The target is a DUF2513 domain-containing protein from Bacillus: MELKPEIVRDILLTIEATKPRNKILKLSDLHRFAVSKQYILDDVLYTVEKLVEAEFIKADLDKIEVGQMTYNGHMFLETIKDRNVWEKTKAVVSKVEGVSLSILTDVASSILKSYLIKE

The starting binder is a nanobody, numbered sequentially along its chain: QVQLQESGGGLVQAGGSLRLSCAASGTTSRIGSWGWYRQAPGKEREFVAAITRRGIALYADSVKGRFTISRDNAKNTVYLQMNSLKPEDTAVYYCAVSIRRAGTNRADYYWGQGTQVTVSS

Here is the predicted structure of the unmutated complex.
């Protein structure tokens, strides 16, 4: 299984959008998300597992119940919300096979810093 | 380039059982999930059950505990065991698969022609 950067961003955005309601996303919600975005559900579930391991989100992986974003998850999402940063991040990481979440995070941060320094 | 053939439908009394089969042929190596949907007359097509390549199964609330989805990887076939059937289960049942689109992280859905299930009281 490979981490899919677009799925990482879409999951974090979806969790952020449920923030005002403190909603827990269940397997049925993740399935609905996968269908609506035309993702493979196993890729979505794999991405959730990695986001938990990186401590970007809190979840019960046995029940498949996704809760809140952590501080680190919020900071990463804020970095990749900018479309210029995100598109460049995707372009850089597409040059390698098997992108880890830590690599994705480091590349996004570097691009944001270079973008801000330049202008 | 995937073909799906459903079978196993028919007429059954309430409380009875049926087992639906869906055989996949063609380029099946990129299938990520298998599912069953149904459409009753005058209603929209609705989700029934799905199973992923990793073996995670999920069900609509209306069928949970009565229906079981399973796969036989060697035959590229997915099954729906339907127990304790009710008249409201009457519908055309469609097999569906999601297939990875080359060069993207997206998937396309492919559908079978459907098989009729009729549950009489």
């Amino acid at each position: 299984m490979e981490l899919k950067p677009e799925i990482v961003r879409d999951i974090l955005l979806t969790i952020e959008a449920t923030k005002p309601r403190n909603k827990i996303l269940k397997l049925s919600d993740l399935h609905r998300f996968a269908v609506s975005k035309q993702y493979i559900l196993d890729d979505v579930l794999y991405t959730v597992e990695k986001l938990v391991e990186a401590e970007f989100i809190k979840a019960d992986l046995d029940k498949i119940e996704v809760g809140q974003m952590t501080y680190n998850g919020h900071m990463f999402l804020e970095t990749i919300k900018d479309r210029n940063v995100w598109e460049k991040t995707k372009a850089v990481v597409s040059k390698v096979e098997g992108v880890s979440l830590s690599i994705l995070t480091d590349v996004a941060s570097s691009i944001l810093k270079s973008y801000l320094i330049k202008e | 380039q995937v073909q799906l053939q459903e079978s196993g439908g028919g007429l059954v009394q309430a409380g009875g059982s049926l087992r639906l089969s869906c055989a996949a042929s063609g380029t099946t190596s990129r299938i990520g999930s298998w599912g069953w949907y149904r459409q009753a007359p005058g209603k929209e097509r609705e989700f029934v059950a799905a199973i992923t390549r990793r073996g995670i199964a999920l069900y609509a609330d209306s069928v949970k505990g009565r229906f079981t989805i399973s796969r036989d990887n060697a035959k590229n076939t997915v099954y729906l065991q339907m127990n304790s059937l009710k008249p409201e289960d009457t519908a055309v049942y469609y097999c569906a698969v999601s297939i990875r689109r080359a060069g993207t992280n997206r998937a396309d859905y492919y559908w079978g022609q459907g098989t009729q299930v009729t549950v009489s009281s």

The site combines helical target residues, including L27, H31, V35 and D42, with loop residues K4 and Q38 to I40. Initially the binder's CDR2 lies against L27 and D42, and its CDR3 against the loops. All structures and binding outcomes here come from computational prediction, with no laboratory test. Each variant is compared with the parent, the best design so far, and its replacements carry forward only where stated.

For R101K+Y109W, both in CDR3, binding is predicted to suffer. Y109 only grazes target V35, whereas tryptophan packs against H31, A34 and V35 and hydrogen-bonds to the Y39 backbone. K101, like arginine, brushes target Q38. Meanwhile CDR2 loses contacts with target M1, L41 and D42, which may outweigh the gain.

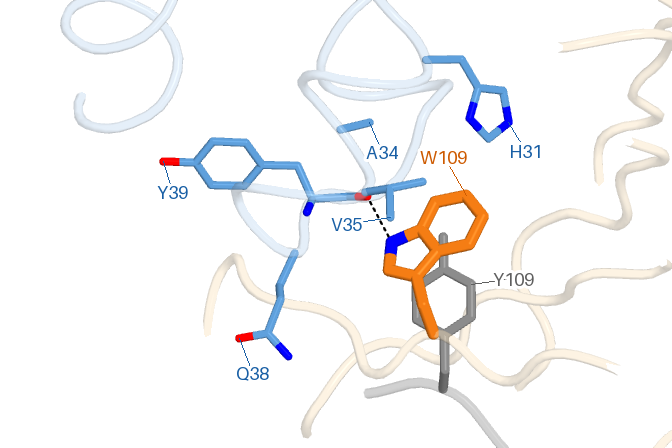
Y109W beside target H31, A34, V35 and Y39, with the old side chain gray, the new one orange and target residues blue. The close-ups each come from a single predicted structure, whose polar contacts are dashed; the description keeps to bonds found in a majority of the models.

Modelling R101F+R106K suggests poorer binding. Lysine preserves the CDR3 contacts of R106: a hydrogen bond to the target's K37 backbone and packing on Q38 and Y39. F101 finds no steady partner, and binder R54 loses contact with target D42, a possible source of the decline.

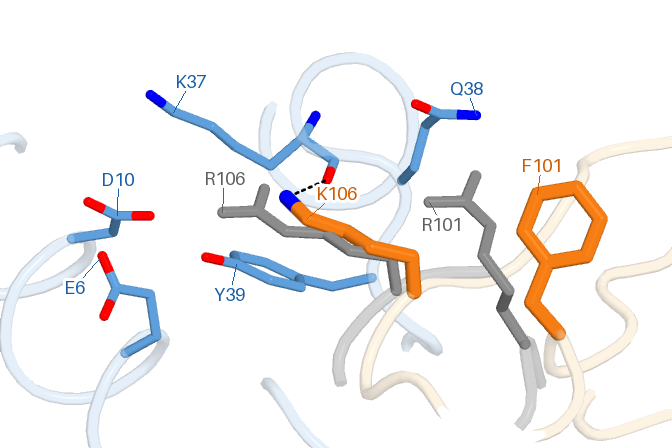
R101F+R106K with target K37, Q38 and Y39.

Following I31P+N105Y, the binder is predicted to bind more strongly. Position 31, in CDR1, has no steady target contact before or after. In CDR3, N105 touches only target K4, while the tyrosine ring also reaches I7 and Y39, plausibly burying more nonpolar surface. Binder framework residues Y37 and F47 gain contacts with target H31 and L27, though R54 loses its salt bridge to target E49. This variant becomes the parent.

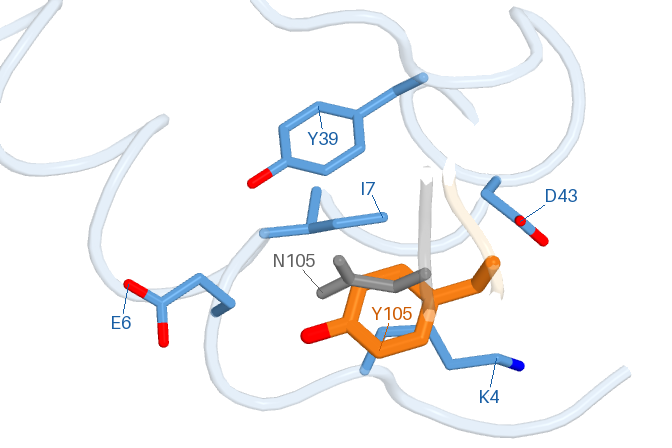
N105Y with target K4, I7 and Y39.

With R106G+D108V, predicted binding suffers badly. Glycine has no side chain to cover target Y39 or reach the K37 backbone, and V108 gives up the aspartate's faint contact with Q38. Binder Y105 also shifts from target I7 to P5. The emptied position 106 seems the likelier cause.

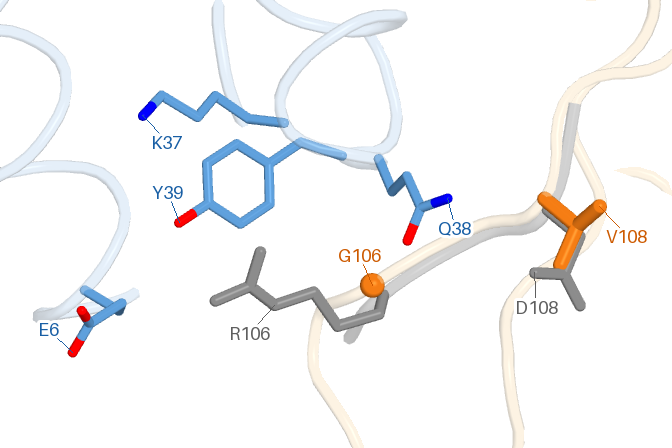
R106G+D108V with target K37, Q38 and Y39.

Modelling T52N+A107D suggests far poorer binding, with no reliable placement of the binder. In the parent, T52 of CDR2 rests on target D42, while A107 pairs its backbone with Q38 and packs against I40. A carboxylate may be unwelcome beside that isoleucine, but either replacement could be responsible.

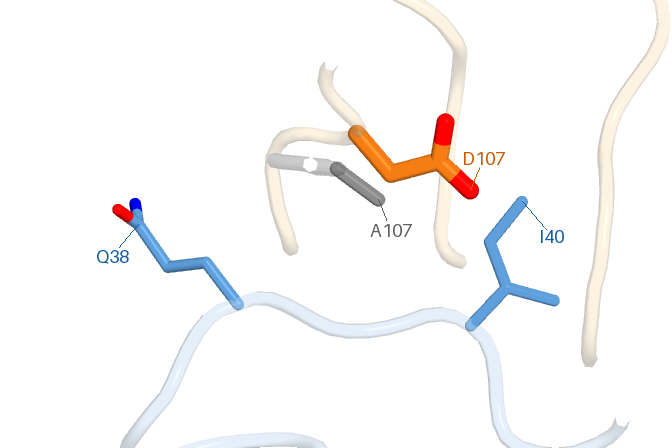
A107D overlaid on the parent's pose, with target Q38 and I40.

Following L58V+Y105W, the binder is expected to bind far more weakly. In CDR2, the shorter valine still touches target L27. Tryptophan retains the tyrosine's contacts with target K4, I7 and Y39 and adds E6. These contacts do not explain so large a drop.

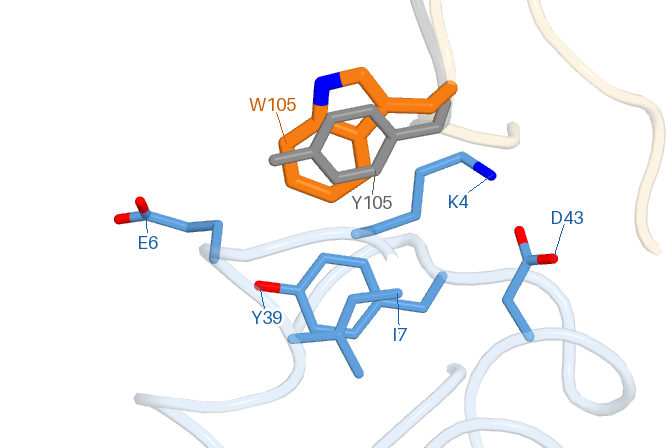
Y105W with target K4, E6, I7 and Y39.

For R53A+R106E, binding is predicted to suffer. Position 53 of CDR2 bonds to target D42 through its backbone, so alanine keeps that link. Glutamate loses the arginine's contacts with target K37 and Y39 and only skims Q38. Its negative charge may also sit poorly near target E6.

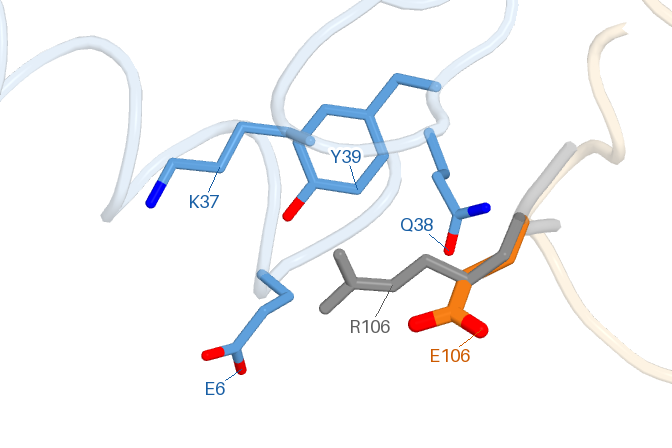
R106E with target E6, K37, Q38 and Y39.

Modelling Y105N+R106Y suggests essentially unchanged binding. N105 retreats to target K4 alone, and Y106 packs on Q38 and Y39 without bonding to K37. Binder D108 gains a hydrogen bond to target Q38, while binder R100 loses its salt bridge to D43. A ring at 106 may compensate for the one removed at 105.

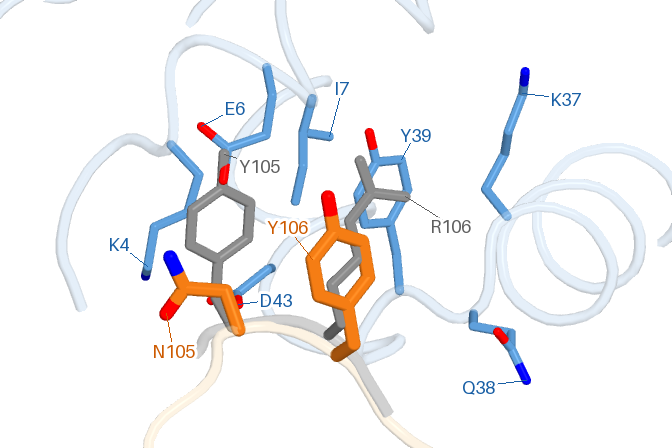
Y105N+R106Y with target K4, I7, Q38 and Y39.

Following L58I+D108Y, the binder is predicted to bind more weakly. Isoleucine touches target H31 as well as L27, but binder Y37 and F47 lose their respective contacts with those residues. Branching closer to the backbone may disturb this shared patch. Y108 has no steady contact, where aspartate grazed target Q38.

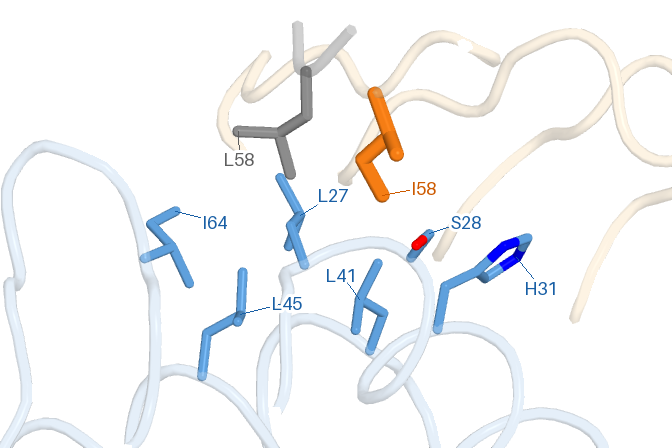
L58I with target L27 and H31.

With R106Y+D108S, predicted binding is about the same. Tyrosine again covers target Q38 and Y39 without the bond to K37, and serine drops the marginal Q38 contact at 108. Packing at 106 therefore appears to matter more than positive charge.

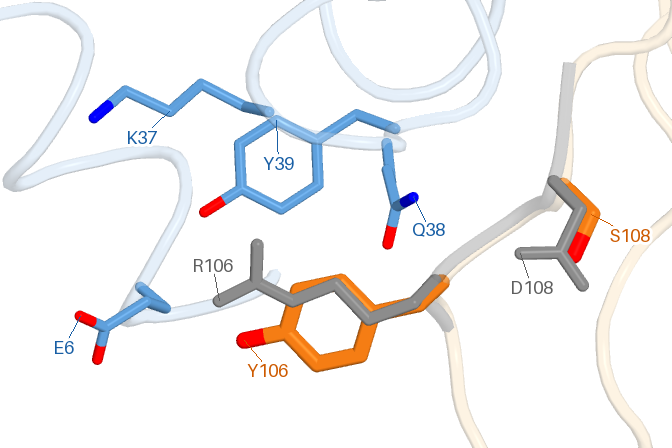
R106Y+D108S with target K37, Q38 and Y39.

Modelling Y59F+Y105W suggests little change in binding. Position 59, in CDR2, only brushes target L27 with or without its hydroxyl. Tryptophan again adds target E6 to the contacts at 105. Its being tolerated here points to L58V as the likelier liability in the earlier pair.

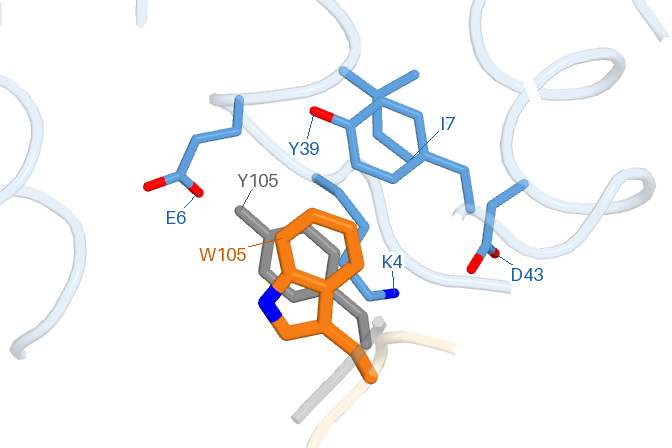
Y105W with target K4, E6, I7 and Y39.

Following I56T+R100K, the binder is predicted to bind more strongly. In CDR2, neither I56 in this parent nor T56 contacts the target steadily. In CDR3, lysine keeps the packing on target I40 but loses the arginine's salt bridge to D43. The contacts leave the gain unexplained, although that bridge appears dispensable. This variant becomes the parent.

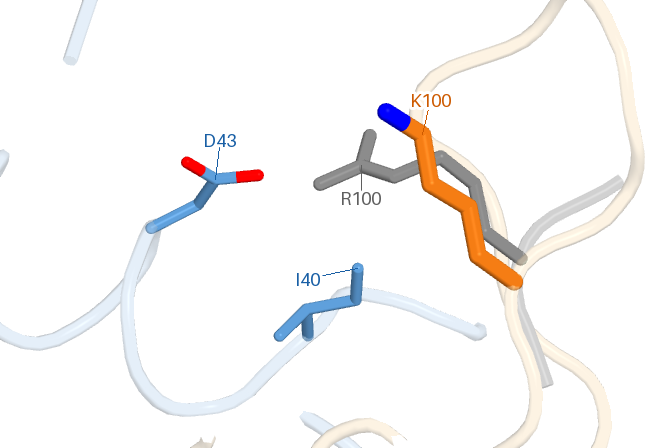
R100K with target I40 and D43.

For Y105N+R106G, binding is predicted to suffer greatly. Asparagine gives up target I7 and Y39, and glycine gives up K37 and Y39, leaving neither position on the Y39 ring. Y105N was tolerated alongside Y106 in the previous parent, which supports a need for bulk here.

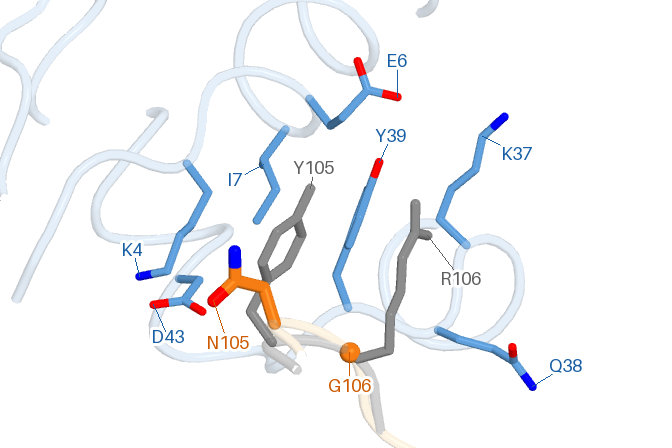
Y105N+R106G with target K4, I7, K37 and Y39.

Modelling R106E+A107S suggests far poorer binding, and the complex has no dependable arrangement. The replacements fall where the parent's CDR3 holds target K37 to Y39, including the backbone pairing of A107 with Q38. Serine may compound the trouble suspected for glutamate, though their effects cannot be separated.

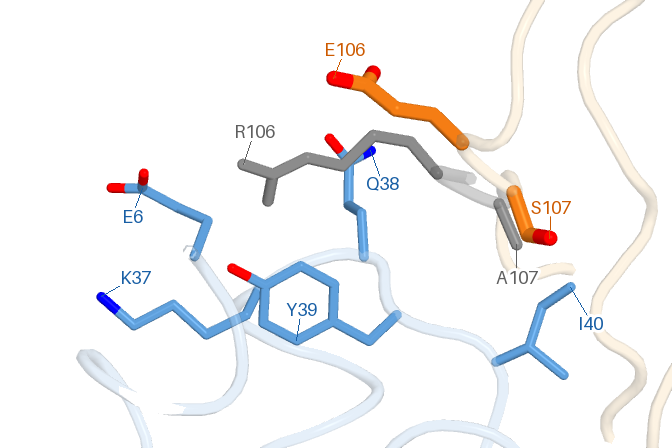
R106E+A107S overlaid on the parent's pose, with target K37, Q38 and Y39.

Following A107Y+Y109I, the binder is expected to bind more weakly. Y107 preserves the backbone bond to target Q38 and packs on I40, while binder K100 loses that isoleucine. In this parent, Y109 rests on target A34 and V35 and hydrogen-bonds to the Y39 backbone. Isoleucine, shorter and lacking a hydroxyl, keeps only V35, which plausibly contributes to the loss.

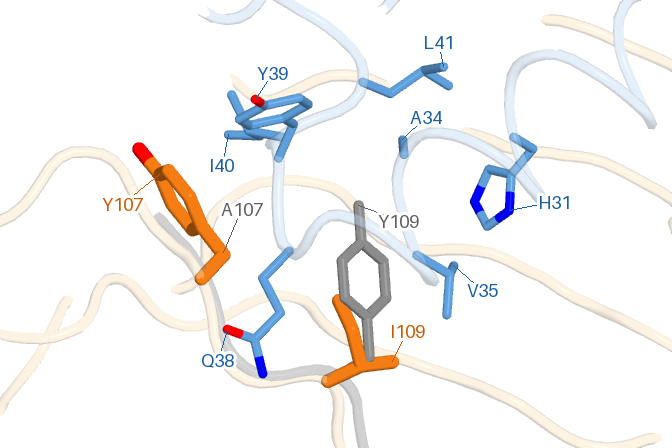
A107Y+Y109I with target A34, V35, Q38, Y39 and I40.

With G32E+R106L, predicted binding improves. Glutamate gives CDR1 a contact with target I40 that glycine lacked, probably through its methylene groups. Leucine sheds target K37 and Q38 but stays on Y39, a suitable partner for a nonpolar side chain. Binder A107 regains target I40, and T52 and R54 add contacts with D42 as R53 loses its bond there. Either replacement may account for the gain, and this variant becomes the parent.

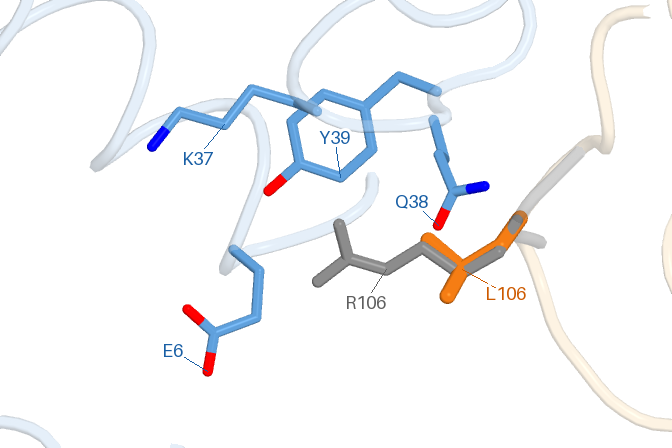
R106L with target K37, Q38 and Y39.

Modelling L106G+Y109P suggests poorer binding. Glycine leaves target Y39, and proline loses the tyrosine's packing on A34, V35 and Q38 along with its hydrogen bond. Binder Y37 and F47 also let go of target H31 and L27. New CDR2 contacts with L27, H31 and L45 apparently do not compensate.

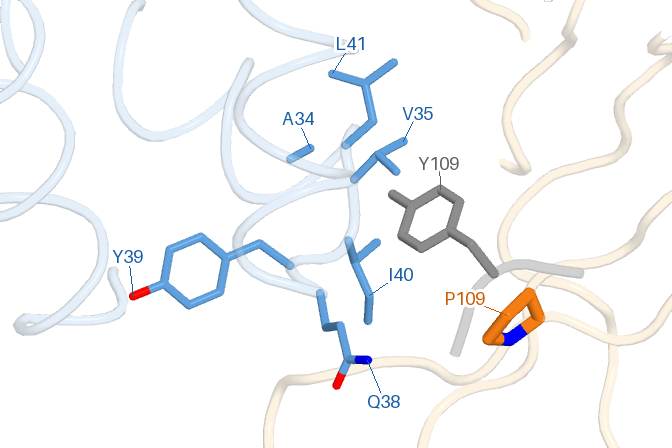
Y109P with target A34, V35, Q38 and Y39.

Following L58F+R101Y, the binder is predicted to bind more weakly. Phenylalanine extends beyond target L27 to L45 and I64, but Y101 loses the hydrogen bond that R101 makes to target Q38 in this parent. Binder R54 loses its backbone bond to target D42, and A107 its packing on I40. The larger ring may be displacing the binder, or the lost bond at 101 may matter more.

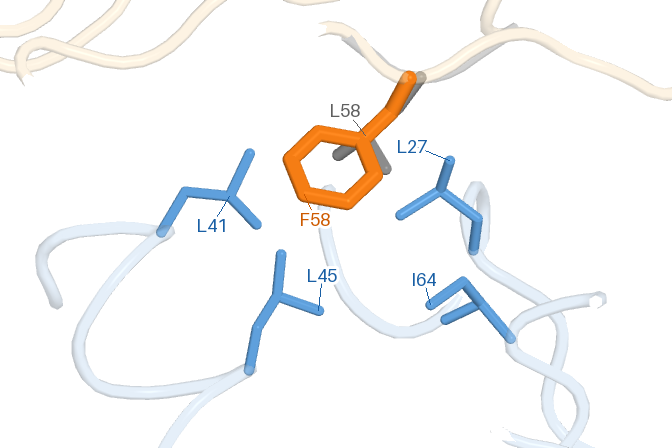
L58F with target L27, L45 and I64.

The best design carries I31P+G32E+I56T+R100K+N105Y+R106L. It is predicted to bind far better than the starting nanobody, with a confidently modelled interface.

Its sequence is: QVQLQESGGGLVQAGGSLRLSCAASGTTSRPESWGWYRQAPGKEREFVAAITRRGTALYADSVKGRFTISRDNAKNTVYLQMNSLKPEDTAVYYCAVSIKRAGTYLADYYWGQGTQVTVSS

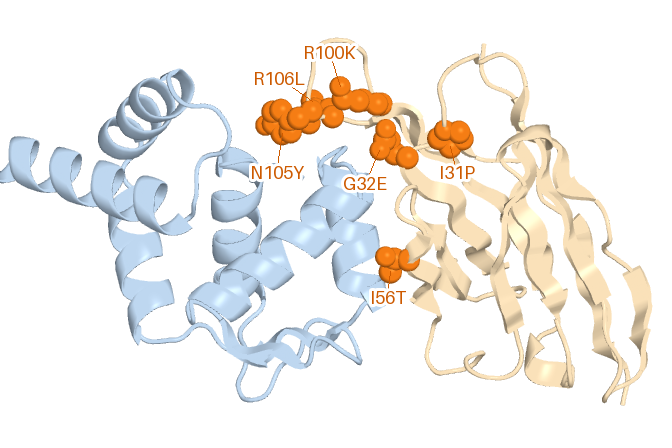
The final complex, target pale blue and binder pale orange, with side chains that differ from the start as orange spheres.

The predictions favor a binder whose CDR3 covers the target's Q38 to I40 loop, though paired replacements make each preference an inference. Position 105 suits an aromatic ring across target K4, I7 and Y39. Position 106 suits a substantial side chain on Y39, such as leucine, tyrosine or arginine, and needs no positive charge. Alanine at 107 pairs its backbone with target Q38 and shares I40 with binder E32 and K100. Arginine at 101 bonds to Q38, and tyrosine at 109 combines packing on A34 and V35 with a bond to the Y39 backbone.

Elsewhere, the models favor keeping binder T52 and R54 against target D42, and binder Y37, F47 and L58 on the L27 and H31 patch. They disfavor glycine or glutamate at 106, and every variant replacing L58, R101, A107 or Y109 is predicted to bind worse than its parent. Extra contacts from a larger side chain are no sure gain, especially when neighboring contacts are lost.